Student: The target is a Natterin-3-like protein from Chelicerata: MSGIPPYGYQSVYPSAPSMYPSQGFVPPPTPGARMFRPVVEWRDASSGAVPVANPVIGGHDVNSEPLYIGSTEIDGDLVPGKVVQSHRCCYVAYAGREHSSRIYHVLVNPSNCELVWQHSSHGKVPTGAIQGGRTADGEPLYIGRHYHDGSLTVGKIHPSHGRLYISFGGEEVPYSEYEVLCCKHVPLM

The starting minibinder is: EEKIYILSVNVKRGGRYRIYFYYVVVDDDDYDEEDVKRRIKQYFEEEPGAKDARVDVQLFTKKR

Predicted starting complex, target first:
């Protein structure tokens, strides 16, 4: 029974893992760049699973359920959004609608960087903003949140649109003012 | 003067994305943001299927 895979039971679903370098991969030093250290990481997850160690909570649902920060691919975009464990999926805002995916990434903070939410507006993001995704054309998308109908909801900041977009109730909802997830402090060796 | 960057490395392989984040400590006044981007891009491009690696850099300078 307890035939637990060597790497824990947060279940890697299903087929072969991606060809990407593993979690925590660190490039060797290069001329001019002495040291590389991971800041935050995106871990593969599915079906409501959230890594047990250091997941980042971005808000809460109307029933006070924690909303974890996730991301998923849709139509060539990588889009940040909310993981709702009770719904077993990640929701993202895209093209006017709320979309769900059973396969997603979850943001974790294994280095215990100081993460803060900073107020911003009109597509702007402060220095230290954590990138949550990108458009198919290569524009970075950032992680934002805003209260909406009793939920503190996580979504995508789309700088060229001047908006945070959250997903809620089947819809993509825009806000011109929002909070941005940022790394406030950079730990030194 | 020592500078610390936050780097977002965006890797696309087979139509799928992964984003890596690093603090990068530079100890050379000749540091050039575009040079760091180029070196990181080259490193990730050594991996098979990493032709479209894109590097986004956010500068986060701290004074001790």

Where do they meet?

Tutor: The binder's second strand pairs with the target's R34 to V39, and its helix meets a proline-rich loop. Other contacts lie around the target's Q131 and V186. These structures and outcomes are predictions, plausible guesses rather than measurements.

Student: Would ordering V26I+Q58I give me a better binder?

Tutor: No, a predicted equivalent. On strand two, I26 keeps the target's A33 but loses G32. On strand three, I58 still hydrogen-bonds to the target's G128, now through its backbone. We keep the starting design.

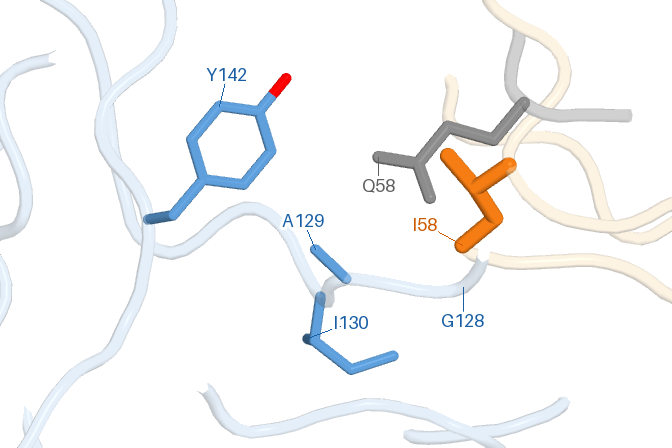
Q58I near the target's G128 and I130, with the old side chain gray, the new orange and target residues blue. Each close-up shows one of several predicted models, with close polar atoms joined by dashes; the discussion ignores those that don't recur across predictions.

Student: Would V24S+T61Y be worth keeping?

Tutor: Yes, predicted binding improves. The smaller S24 gives up the target's A33 but stays against F36, which the binder's L7 now also touches. Position 61 makes no lasting contact before or after. The contacts don't explain the gain, but both edits carry forward.

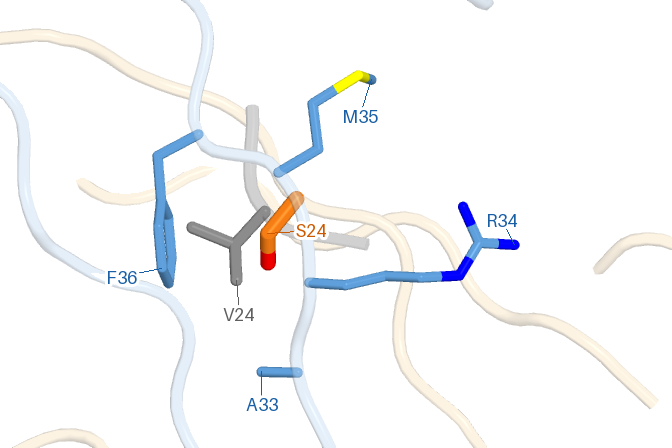
V24S beside the target's A33 and F36.

Student: Consider Y23F+F60K. Does it raise, lower or preserve binding?

Tutor: It lowers predicted binding. Without its hydroxyl, F23 loses a hydrogen bond to the target's P187 backbone. K60 trades packing around the target's C183 to H185 for a backbone hydrogen bond with K184. Either could be responsible, and both are dropped.

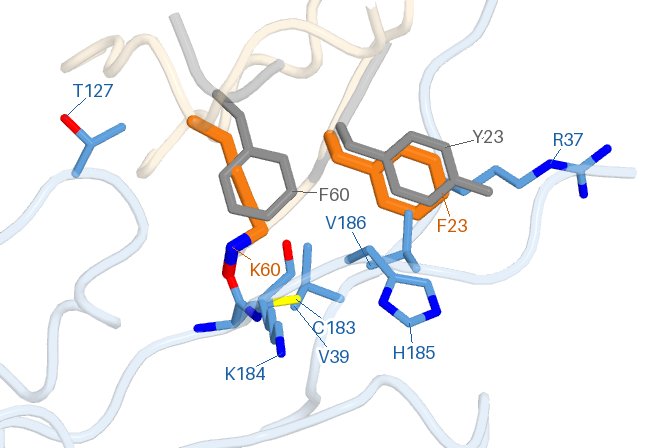
Y23F+F60K among the target's R37, V39, K184 and V186.

Student: Would you expect R39F to destabilise the complex?

Tutor: No, it is likely stabilised. This helix position touches the target's T30 and P31 as arginine, and P28, T30 and F36 as phenylalanine. An aromatic ring probably suits that largely nonpolar surface better than a charge. This becomes the best design so far.

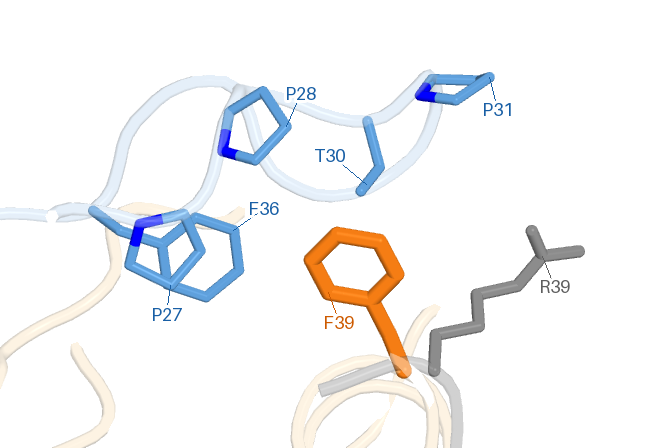
R39F near the target's P28, T30 and F36.

Student: Does F60L weaken or strengthen binding?

Tutor: It strengthens predicted binding, so it stays. Leucine keeps only the target's T127, losing G128, C183 and K184, but the binder's Y61 now reaches H185, Y23 reaches C113 and V25 reaches L188. A smaller nonpolar side chain may let its neighbours settle.

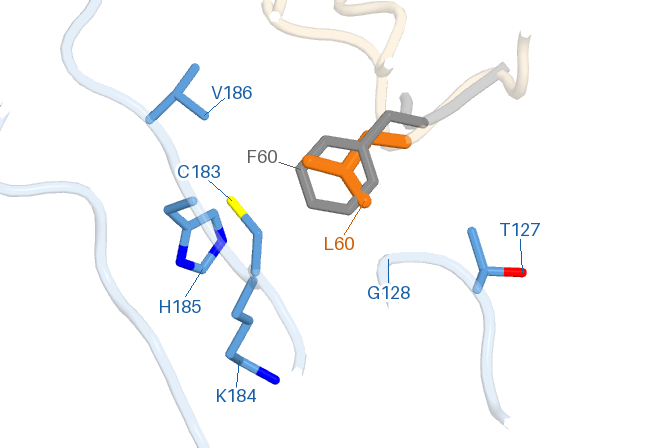
F60L near the target's T127, C183 and K184.

Student: Would ordering F21Y+L60F give me a better binder?

Tutor: No, a far worse one, by prediction. On strand two, Y21 adds a hydrogen bond to the target's Q131 backbone, while the binder's S8 loses its bond to Q131. F60 returns to C183 and K184, undoing a favourable edit. Tyrosine may also crowd its site, though the mutant doesn't isolate that.

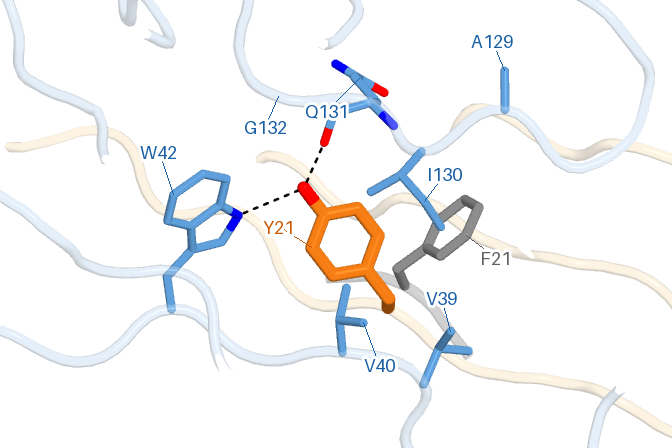
F21Y among the target's V39, V40, I130 and Q131.

Student: Would V26T be worth adopting?

Tutor: Not especially; computed binding barely changes. Threonine swaps packing against the target's A33 for a hydrogen bond to the G32 backbone, apparently an even trade. V26 stays.

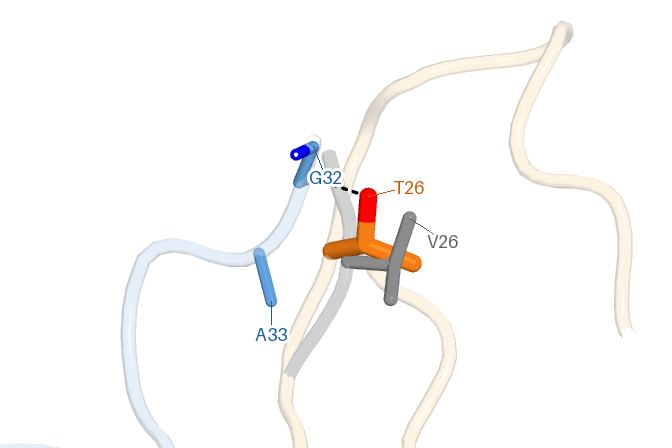
V26T beside the target's G32 and A33.

Student: Consider R18L+S24Y. What happens to binding?

Tutor: It is predicted to be preserved. On strand two, L18 loses a salt bridge to the target's D44 and only grazes M19. Y24 adds the target's P28 and A33 to its F36 contact. The effects may cancel or both be small. Neither edit is kept.

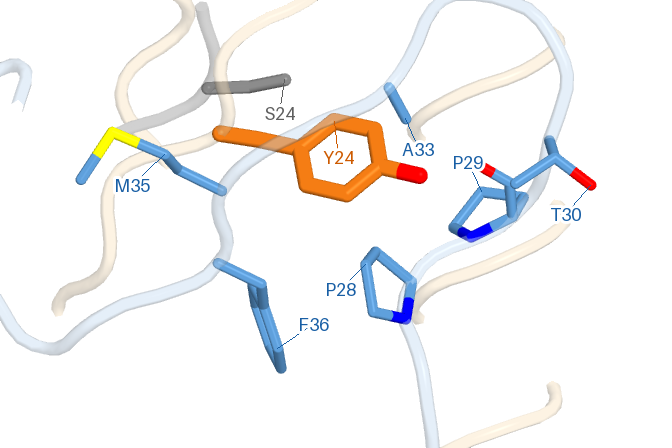
S24Y near the target's P28, A33 and F36.

Student: Would you expect Y61N to destabilise the complex?

Tutor: Yes, that is likely. In the best design so far, Y61 lies against the target's H185 and hydrogen-bonds to the V186 backbone. Asparagine does neither, and the binder's I6 and L7 lose contacts too. Those losses may contribute, and Y61 stays.

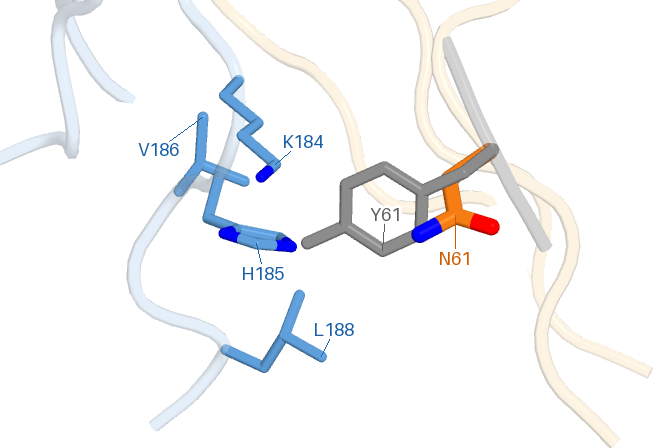
Y61N beside the target's H185 and V186.

Student: Does Q58S weaken or strengthen binding?

Tutor: Neither; the prediction is steady. Glutamine rests on the target's T127, which the shorter serine hardly reaches, so that contact seems to matter little. We keep Q58.

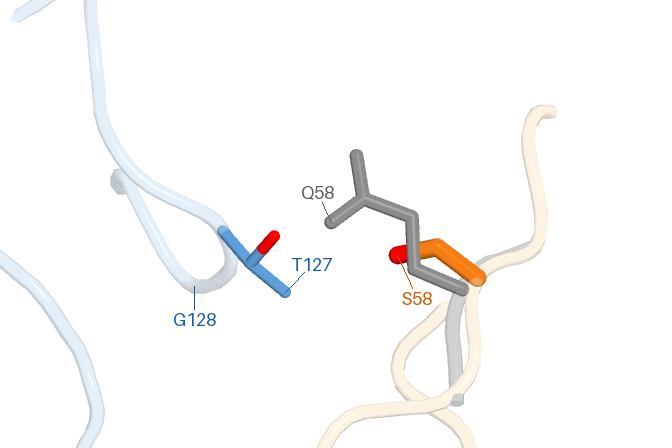
Q58S near the target's T127 and G128.

Student: Would ordering F21L give me a better binder?

Tutor: No, a predicted equivalent, so F21 stays. Leucine loses side-chain packing with the target's V39 and I130, yet keeps V40 and the backbone pairing with V39. The ring appears dispensable.

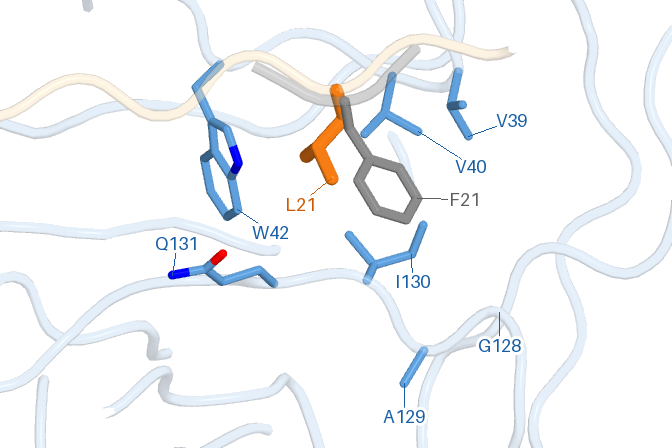
F21L among the target's V39, V40 and I130.

Student: Would I4V+D27Q be worth keeping?

Tutor: Not especially; modelled binding hardly moves. On strand one, V4 shifts from the target's L188 to V186, another nonpolar partner. In a loop, Q27 turns glancing contacts into a backbone hydrogen bond with the target's G32 and packing against R34. The binder's I6 loses contacts, and neither edit carries forward.

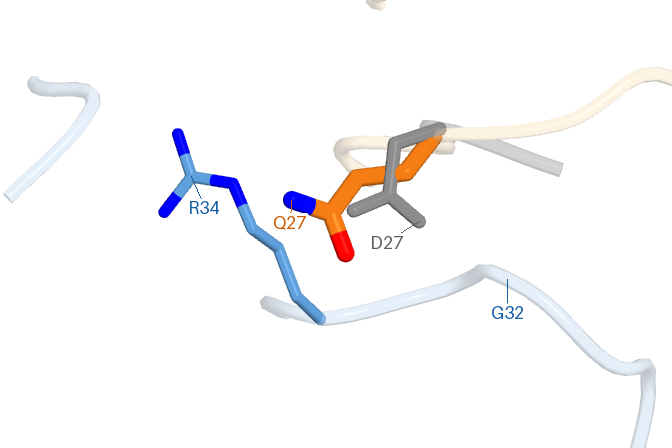
D27Q beside the target's G32 and R34.

Student: Consider N10Q+Y61S. Does it raise, lower or preserve binding?

Tutor: It preserves predicted binding, and is set aside. On strand one, the longer Q10 keeps its hydrogen bond to the target's Q131 and reaches R134 and the G138 backbone. S61 loses the tyrosine's contacts, as N61 does. Q10 may compensate, or serine may simply be better tolerated than asparagine.

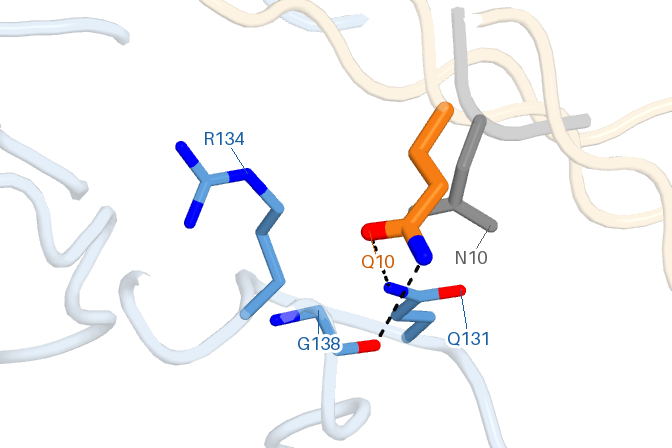
N10Q near the target's Q131, R134 and G138.

Student: Would you expect D27E to destabilise the complex?

Tutor: No, stability likely stays the same. Glutamate makes the contacts Q27 does, plus a salt bridge with the target's R34. Water may compete for these charges, limiting the benefit. D27 stays.

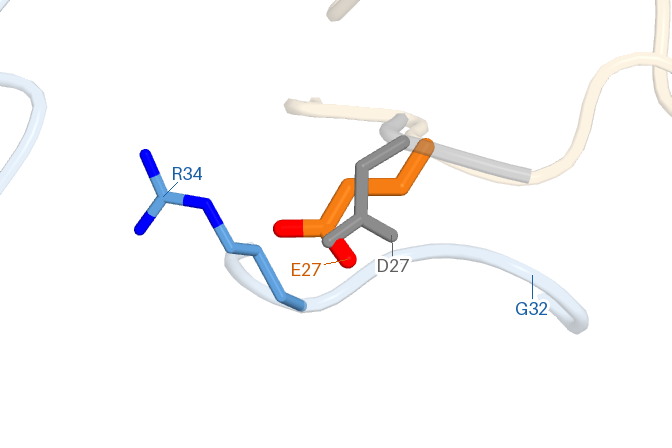
D27E beside the target's G32 and R34.

Student: Does Y23D weaken or strengthen binding?

Tutor: It greatly weakens predicted binding. Tyrosine nestles among target residues including V39, C113, V186 and P187, and pairs with the R37 backbone. Aspartate only brushes M35, and the binder shifts position. A short, charged side chain probably cannot fill this mostly nonpolar site. Y23 stays.

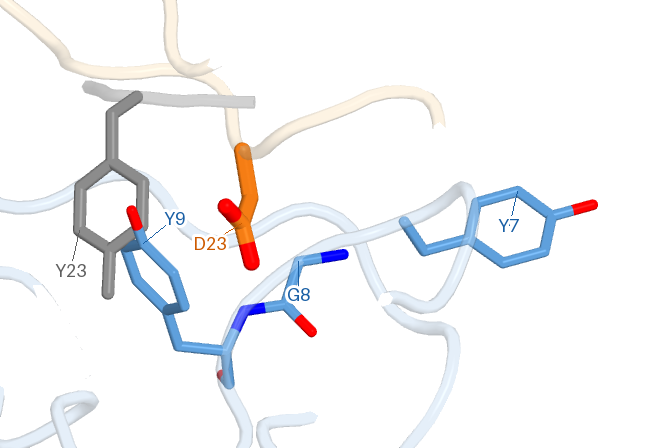
Y23D with the target's Y7, G8 and Y9, the old binder overlaid on the new pose.

Student: Would ordering F21T+R54E give me a better binder?

Tutor: Yes, by prediction, and both edits are kept. T21 loses the target's I130 but retains V39, V40 and the backbone pairing. On strand three, R54 sits near the target's like-charged R134, whereas E54 forms a salt bridge with it. Turning repulsion into attraction is a plausible cause, though neither edit appears alone.

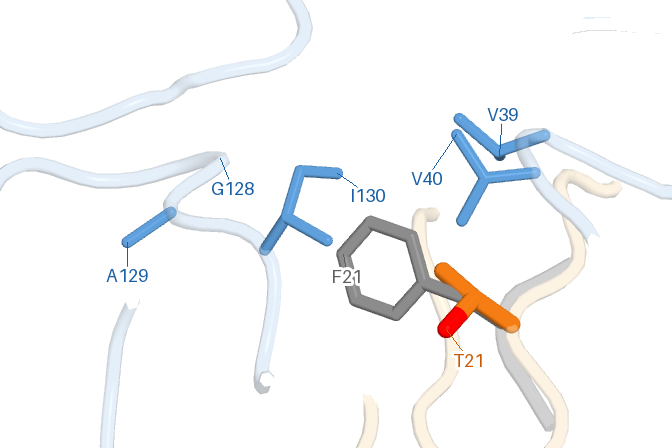
F21T among the target's V39, V40 and I130.

Student: Which design is best overall?

Tutor: That one, carrying F21T+V24S+R39F+R54E+F60L+T61Y. Its predicted binding is far better than the start's, and its interface is modelled with confidence: EEKIYILSVNVKRGGRYRIYTYYSVVDDDDYDEEDVKRFIKQYFEEEPGAKDAEVDVQLLYKKR

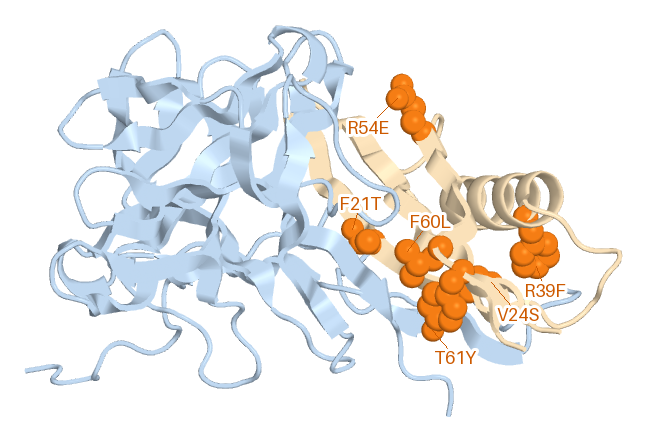
The final complex, target pale blue and binder pale orange, with side chains that differ from the start as orange spheres.

Student: What does this target want from a binder?

Tutor: The predictions favor a strand paired with the target's R34 to V39, anchored by tyrosine at binder position 23. They favor phenylalanine at 39 against the proline-rich loop, leucine over phenylalanine at 60, and tyrosine over asparagine at 61, beside the target's H185. Glutamate at 54, facing the target's R134, and serine at 24 look useful, though each arrives with another edit.

Position 21 accepts leucine or threonine, while 26, 27 and 58 tolerate the edits tried without gain. Above all, avoid aspartate at 23, and be wary of F21Y+L60F and Y23F+F60K. Extra contacts alone do not reliably improve predicted binding.